# Substitutions in a minibinder against an Acinetobacter Ner protein

The target was the Ner winged helix-turn-helix DNA-binding domain-containing protein from Acinetobacter.

Target sequence: MGAITQNPSEQIWDRYSIKAAICRKGGSLAALARVHQMPESSIRSALIKPSLEAERVISNFLEKPLFELFPERWTTDNKRIYPRYNKSECK

Starting binder sequence: SEALKRKYEARLERYMMMITEAQDQSSDDELTEEYDKLFAKVLRAAYDEVENNLDVKKIESYENQLQKIIEEFAKEVAAVAAAKAASGGNQ

Backbone model:
Amino acid sequence: MGAITQNPSEQIWDRYSIKAAICRKGGSLAALARVHQMPESSIRSALIKPSLEAERVISNFLEKPLFELFPERWTTDNKRIYPRYNKSECK
Amino acid sequence: SEALKRKYEARLERYMMMITEAQDQSSDDELTEEYDKLFAKVLRAAYDEVENNLDVKKIESYENQLQKIIEEFAKEVAAVAAAKAASGGNQ
């Protein structure tokens, strides 16, 4: 039984590579939003700022853990980093 | 060749960067969704070609299509913005 279970440590995930990976699996941000009955902007904004619900949608589709896709949002102990919350003044 | 595959994968990701930055400028969700679907289809085909055949001429043809899609989208985004300014600015 061969097991290729290693997470490729050289993959650097950012919003561009995440979108590219979604496209390679035949999806899009619009498609994910539609399937999950969410605004497309909610999915798109999760690529820029923390949004756990939308992040889980992307994580489940790509079959990659959140700490791999969004490493800056997790500690080395796999704990969620809660940024200082800055409420959007106009949104 | 693995080095050549990585080179073209990196180039394709740059097209994803370009379309993403253009999408950030759009306030027209229907236009954005239409071009997102078109771009994703061509990008997926390009990634499949890199992974399976690595036919450079075919990959470059897909890159030309991606470039054209980005350029057309950016023009449409600008045209929508100009049309809104013209209609909102009564003489």
């Amino acid at each position: 039984m061969g097991a290729i279970t290693q997470n490729p440590s050289e993959q650097i995930w950012d919003r561009y590579s995440i979108k590219a990976a979604i496209c390679r699996k035949g999806g899009s941000l619009a498609a994910l939003a539609r399937v999950h009955q969410m605004p497309e902007s909610s999915i798109r904004s999760a690529l820029i700022k923390p949004s756990l619900e939308a992040e889980r949608v992307i994580s489940n589709f790509l079959e990659k853990p959140l700490f791999e896709l969004f490493p800056e949002r997790w500690t080395t102990d796999n704990k969620r980093i809660y940024p200082r919350y800055n409420k959007s003044e106009c949104k | 060749s693995e080095a050549l595959k990585r080179k073209y994968e990196a180039r394709l990701e740059r097209y994803m960067m370009m379309i993403t930055e253009a999408q950030d400028q759009s306030s027209d969700d229907e236009l954005t969704e239409e071009y997102d679907k078109l771009f994703a289809k061509v990008l997926r085909a390009a990634y499949d070609e890199v992974e399976n055949n690595l036919d450079v001429k075919k990959i470059e043809s897909y890159e030309n299509q991606l470039q054209k899609i980005i350029e057309e989208f950016a023009k449409e985004v600008a045209a929508v913005a100009a049309a809104k300014a013209a209609s909102g600015g009564n003489q």

Nothing was measured in the lab: every structure and effect described here was a computational prediction.

## Met17 to Val, Thr20 to Lys and Arg44 to Asp

The starting binder served as the first baseline, the best design so far. On its first helix, Met17 lay against target Tyr16, while Thr20 touched target Arg15 and Tyr16 and hydrogen-bonded to Lys19. On its second helix, Arg44 rested on target Gly26.

The variant bearing all three substitutions was predicted to underperform the baseline by a wide margin and was dropped. It could not be placed reliably on the target. A lysine beside target Arg15 and Lys19 may have been repelled, but no single substitution could be blamed.

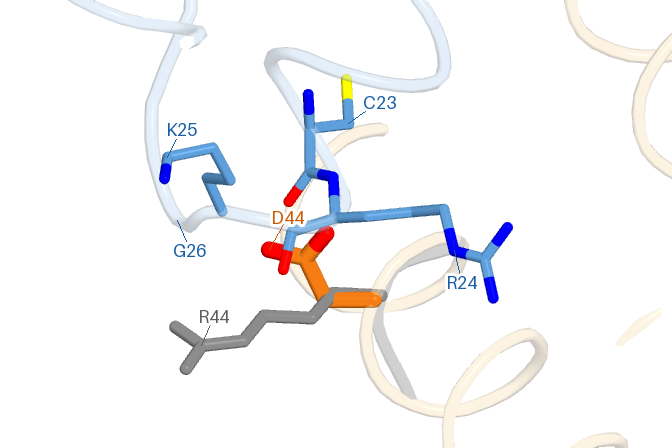
Binder Arg44 to Asp, overlaid on the earlier pose, with the old side chain in gray, the new one in orange and target Cys23, Arg24, Lys25 and Gly26 in blue. These views use one predicted model apiece and draw its polar contacts as dashes; the text goes by what most predictions agree on, which may be fewer bonds.

## Arg44 to Trp

Binder Arg44, which lay against Gly26 in a target loop, became tryptophan. With this substitution, the predicted affinity stayed about where it was, and the baseline was retained. Tryptophan met the same glycine, suggesting that this contact did not require a positive charge.

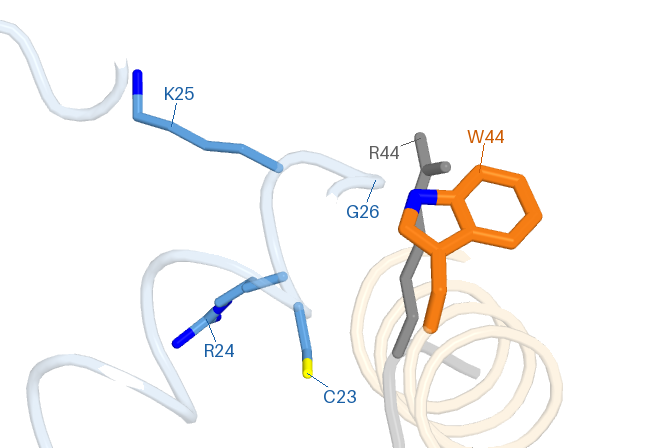
Binder Arg44 to Trp, beside target Cys23, Arg24, Lys25 and Gly26.

## Ala40 to Trp

Ala40, on the binder's second helix, only grazed target Cys23 and Gly27. Carrying tryptophan there, the binder formed a far weaker predicted interaction than the baseline, so alanine stayed. No dependable binding arrangement emerged. The site probably had room for a methyl group but not for a bulky double ring.

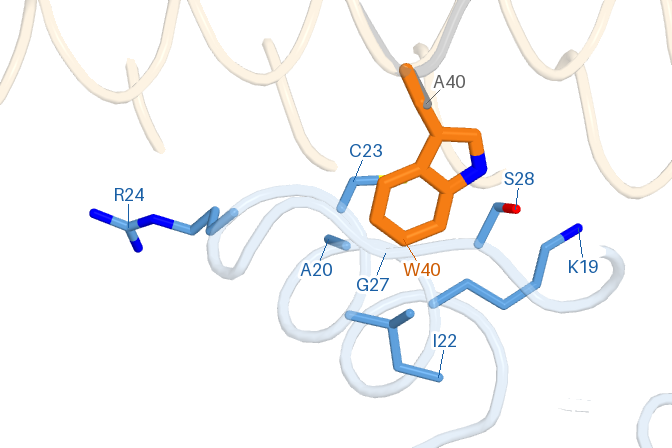
Binder Ala40 to Trp, overlaid on the earlier pose, near target Cys23, Gly27 and Ser28.

## Gln23 to Glu

Gln23, on the binder's first helix, hydrogen-bonded to target Lys19. Glutamate rendered the binder stickier toward the target in the prediction, and this variant became the baseline. Glu23 formed a salt bridge with the same lysine. Since the two side chains are similar in shape, the added negative charge was the likely source of the gain.

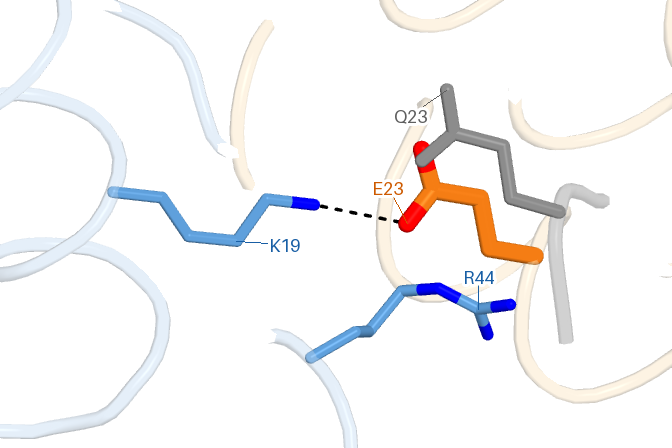
Binder Gln23 to Glu, with target Lys19 and Arg44.

## Tyr47 to Met

Tyr47, on the binder's second helix, leaned on target Arg24. Compared with the baseline, the methionine variant showed a large loss of predicted affinity and was set aside. Its position on the target was uncertain. A flat aromatic ring can support an arginine side chain, and flexible methionine was plausibly a poor replacement for that surface.

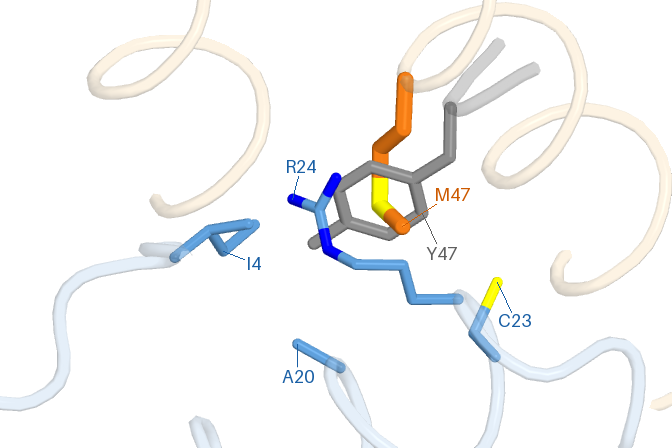
Binder Tyr47 to Met, near target Ala20, Cys23 and Arg24.

## Glu23 to Met, Arg44 to Gln and Tyr47 to Glu

Binder Glu23 paired with target Lys19, while binder Arg44 and Tyr47 touched target Gly26 and Arg24, respectively. The verdict on replacing all three was much worse predicted binding, and the baseline stood.

The variant had no trustworthy placement. Removing both the salt-bridging acid and the aromatic ring could account for this, in line with the single substitutions at binder positions 23 and 47, though the individual costs were not separated here.

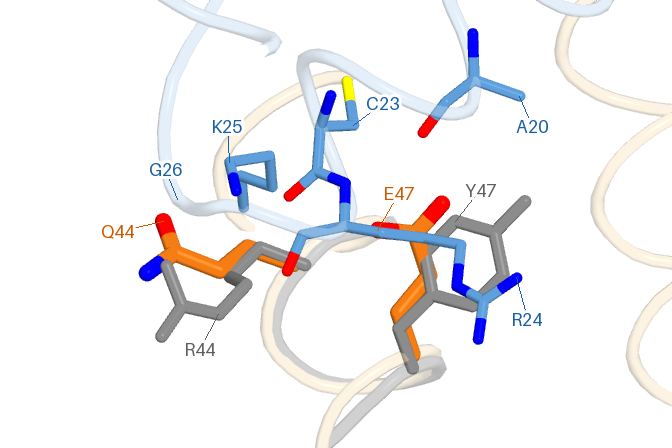
Binder Arg44 to Gln and Tyr47 to Glu, overlaid on the earlier pose, near target Ala20, Cys23, Arg24 and Gly26.

## Arg6 to Val, Met17 to Tyr and Glu33 to Asn

On the binder's first helix, Arg6 had no lasting target contact and Met17 touched target Tyr16. On its second, Glu33 lay against target Ala30 and Glu40. The variant bearing these substitutions fell far short of the baseline in predicted binding and was not kept.

It could not be positioned with confidence, leaving the cause open. Both variants that replaced binder Met17 fared badly, but each included other substitutions.

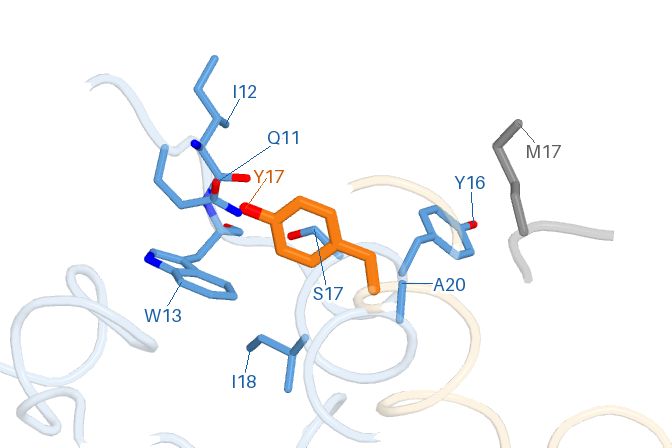
Binder Met17 to Tyr, overlaid on the earlier pose, near target Trp13, Tyr16, Ser17 and Ala20.

## Leu43 to Phe

Leu43, on the binder's second helix, sat against target Cys23. With phenylalanine in its place, the predicted affinity rose, and the substitution joined Glu23 in the baseline.

Phe43 reached target Ala20 as well as Cys23, and the larger ring probably covered this small nonpolar patch more fully. Other contacts shifted too. Binder Ala40 now met target Ser28, and binder Arg44 met target Arg24. Binder Glu9 lost its salt bridge to target Arg24, while binder Glu13 and Thr32 lost touch with target Ser17 and Arg44, respectively.

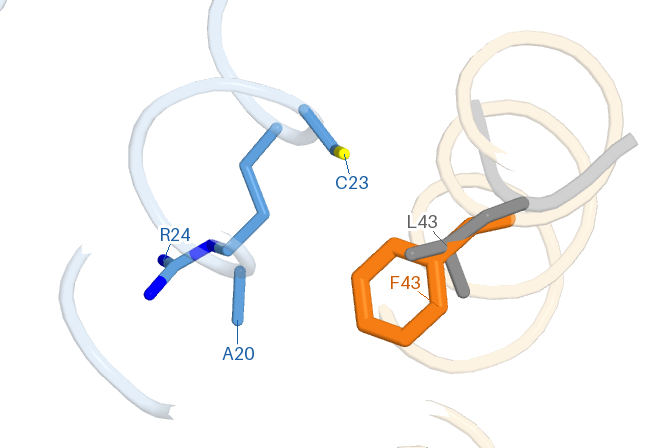
Binder Leu43 to Phe, with target Ala20, Cys23 and Arg24.

## Glu33 to Phe

In this baseline, binder Glu33 touched target Ala30 and Glu40 and formed a salt bridge with target Arg34. Carrying phenylalanine instead, the binder made a weaker predicted interaction, and the variant was dropped.

The ring lay against the same residues but could not form the salt bridge, and binder Glu13 came close to the similarly charged target Asp14. Nonpolar contact apparently did not make up for the lost charge pairing.

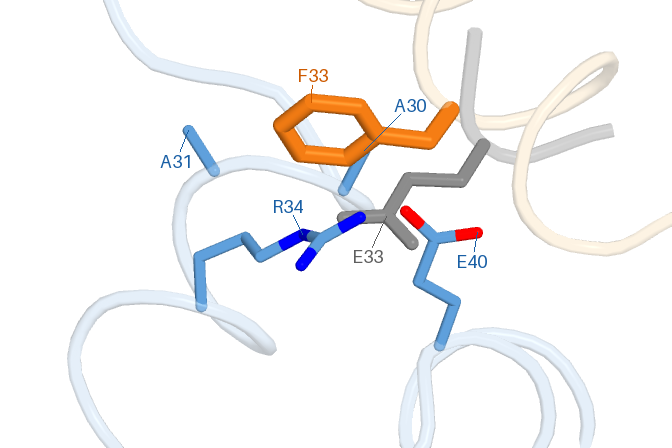
Binder Glu33 to Phe, with target Ala30, Ala31, Arg34 and Glu40.

## Met16 to Phe

Met16, on the binder's first helix, nestled among target Tyr16, Lys19 and Ala20. Phenylalanine was predicted to make the binder far less sticky toward the target, so methionine remained. The modelled complex was too uncertain to interpret. Methionine can bend to fit between neighbors, whereas a rigid ring may have crowded them.

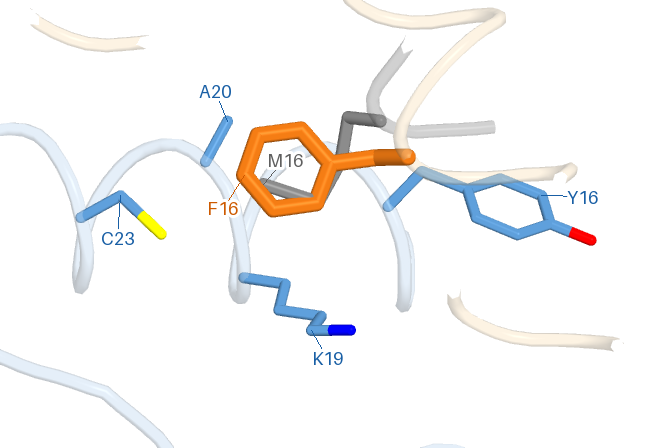
Binder Met16 to Phe, with target Tyr16, Lys19, Ala20 and Cys23.

## Glu23 to Arg

Binder Glu23 still held its salt bridge to target Lys19. Relative to the baseline, the arginine variant showed a steep loss of computed affinity and was rejected. No reliable bound structure was obtained, but repulsion from the lysine was a likely cause. Across the single substitutions here, the acid beat both the neutral amide and the positive side chain.

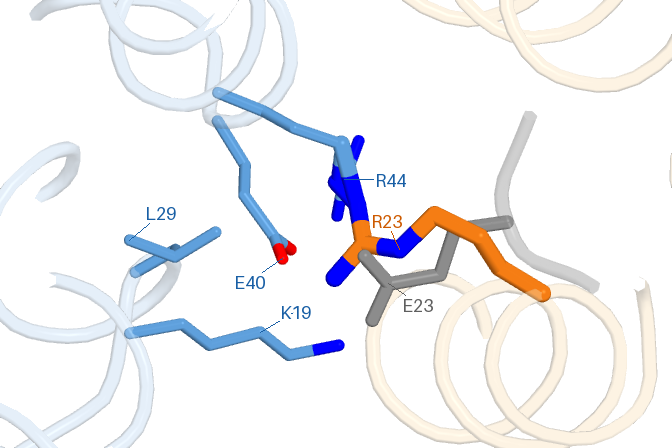
Binder Glu23 to Arg, with target Lys19, Leu29, Glu40 and Arg44.

## Glu13 to Met and Arg44 to Lys

Glu13, on the binder's first helix, no longer had a consistent partner, while binder Arg44 touched target Cys23, Arg24 and Gly26. The upshot for this variant was better predicted binding, and both substitutions entered the baseline.

Met13 settled against target Tyr16, Ser17 and Ala20, whereas Lys44 touched only target Gly26. Extending the nonpolar surface next to binder Met16 was a plausible explanation, although neither substitution was tested alone.

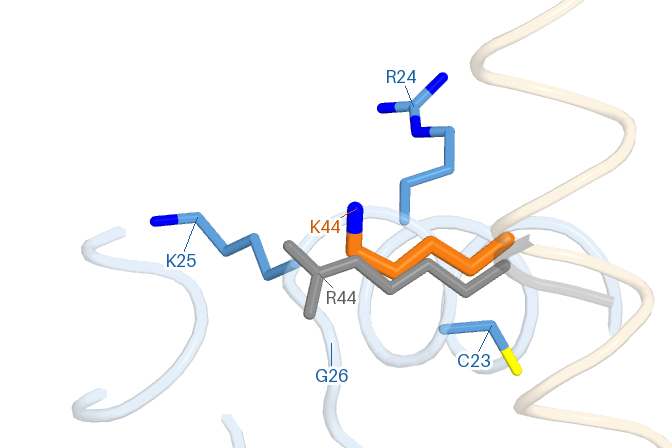
Binder Arg44 to Lys, with target Cys23, Arg24, Lys25 and Gly26.

## Glu30 to Lys, Glu33 to Asp and Lys37 to Asp

These positions lay on the binder's second helix. Glu30 made no persistent target contact, while Glu33 and Lys37 both rested on target Ala30. The variant bearing the three substitutions was predicted to outperform the baseline and replaced it.

Binder Asp37 hydrogen-bonded to target Ser28 and formed a salt bridge with target Arg34. Binder Asp33 stayed against target Ala30 and paired with target Arg44, while binder Lys30 merely brushed target Glu40. Elsewhere, binder Thr32 regained target Arg44, and binder Met13 lost target Ser17.

Binder Asp29 and Asp33 now sat near the negative target Glu40, though binder Asp36 no longer did. The new pairings with the target's arginines may have outweighed any repulsion, but the gain could be assigned only to the group.

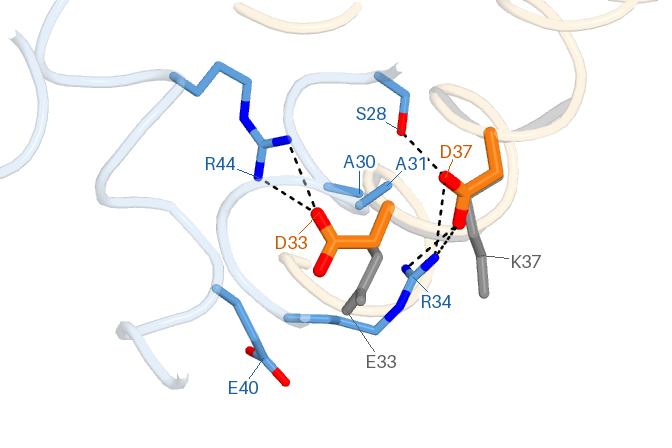
Binder Lys37 to Asp and Glu33 to Asp, near target Ser28, Ala30, Arg34, Glu40 and Arg44.

## Glu21 to Asp

Glu21, on the binder's first helix, hydrogen-bonded to target Tyr16. With the shorter aspartate, the computed affinity was essentially unchanged, and glutamate was kept.

Asp21 preserved the hydrogen bond, pressed against that tyrosine and added a salt bridge to target Arg15. Binder Asp36 also paired with target Lys19, while binder Lys44 lost a contact it had by then made with target Arg24. The contacts did not clearly explain why the extra salt bridges brought no gain.

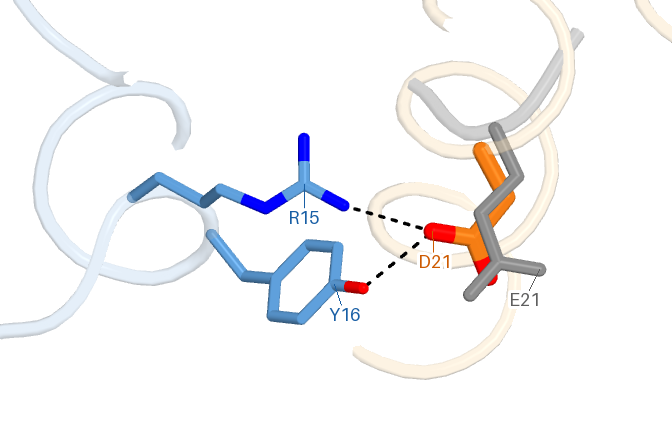
Binder Glu21 to Asp, with target Arg15 and Tyr16.

## Lys30 to Arg

Binder Lys30 only skimmed target Glu40. Carrying arginine there, the binder formed a predicted interaction that roughly matched the baseline's, so lysine stayed. Arg30 made the same glancing contact, and binder Asp29 lost a salt bridge to target Arg44. Exchanging positive side chains at the edge of the interface probably mattered little.

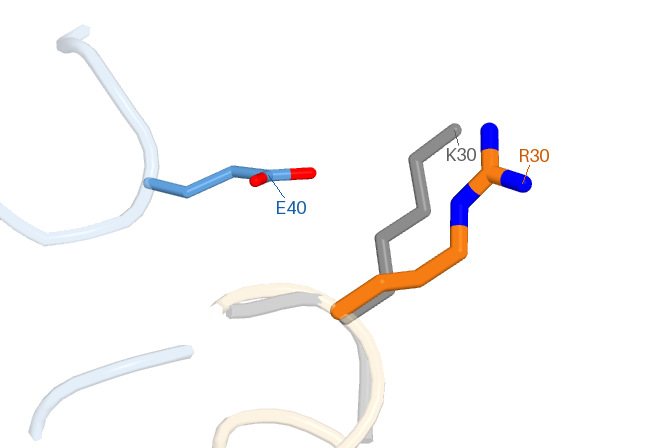
Binder Lys30 to Arg, with target Glu40.

## Asp36 to Leu

Asp36, on the binder's second helix, lay against target Leu29 and Ala30 and hydrogen-bonded to their backbone and to target Ser28. Leucine left the binder much less sticky toward the target in the prediction and was not adopted.

Leu36 made only faint contact with target Lys19 and Arg44. Binder Ala40 lost target Ser28, although binder Glu23 gained a salt bridge to target Arg44. Aspartate had probably capped the exposed backbone NH groups at the start of a target helix, which leucine's hydrocarbon side chain cannot do.

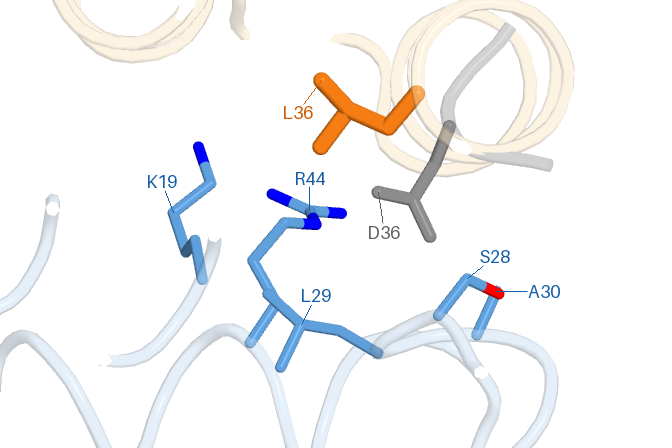
Binder Asp36 to Leu, with target Lys19, Ser28, Leu29, Ala30 and Arg44.

## The final design and the target's preferences

The best design combined Glu13 to Met, Gln23 to Glu, Glu30 to Lys, Glu33 to Asp, Lys37 to Asp, Leu43 to Phe and Arg44 to Lys. It was predicted to bind far better than the starting binder, with a confidently modelled interface.

Final binder sequence: SEALKRKYEARLMRYMMMITEAEDQSSDDKLTDEYDDLFAKVFKAAYDEVENNLDVKKIESYENQLQKIIEEFAKEVAAVAAAKAASGGNQ

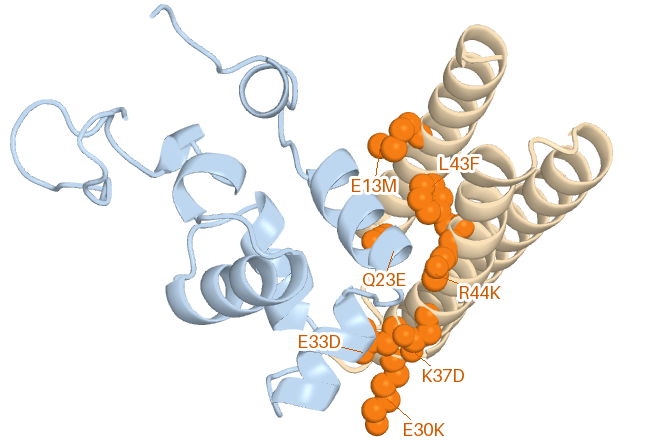
The whole final complex, with the target in pale blue, the binder in pale orange and side chains that differ from the start as orange spheres.

The predictions favored a closely fitted nonpolar center. Binder Met13, Met16 and Met17 gathered around target Tyr16, binder Phe43 covered target Ala20 and Cys23, and binder Tyr47 lay against and hydrogen-bonded to target Arg24. Small Ala40 on the binder fitted beside target Cys23 and Ser28.

Around that center, they favored binder acids facing the target's positive charges and hydrogen-bond donors. The clearest cases were Glu23 at target Lys19 and Asp36 at target Ser28 to Ala30. Binder Asp33 and Asp37, facing target Arg44 and Arg34, were supported as part of a group. Binder Thr20 and Asp24 also engaged target Lys19 and Arg15, respectively, but were never varied alone. Binder positions 21 and 30 tolerated conservative substitutions, and position 44 accepted even tryptophan.

The predictions argued against bulky rings at binder positions 16 and 40, a positive charge at 23, nonpolar replacements for the acids at 33 and 36, and loss of the aromatic side chain at 47.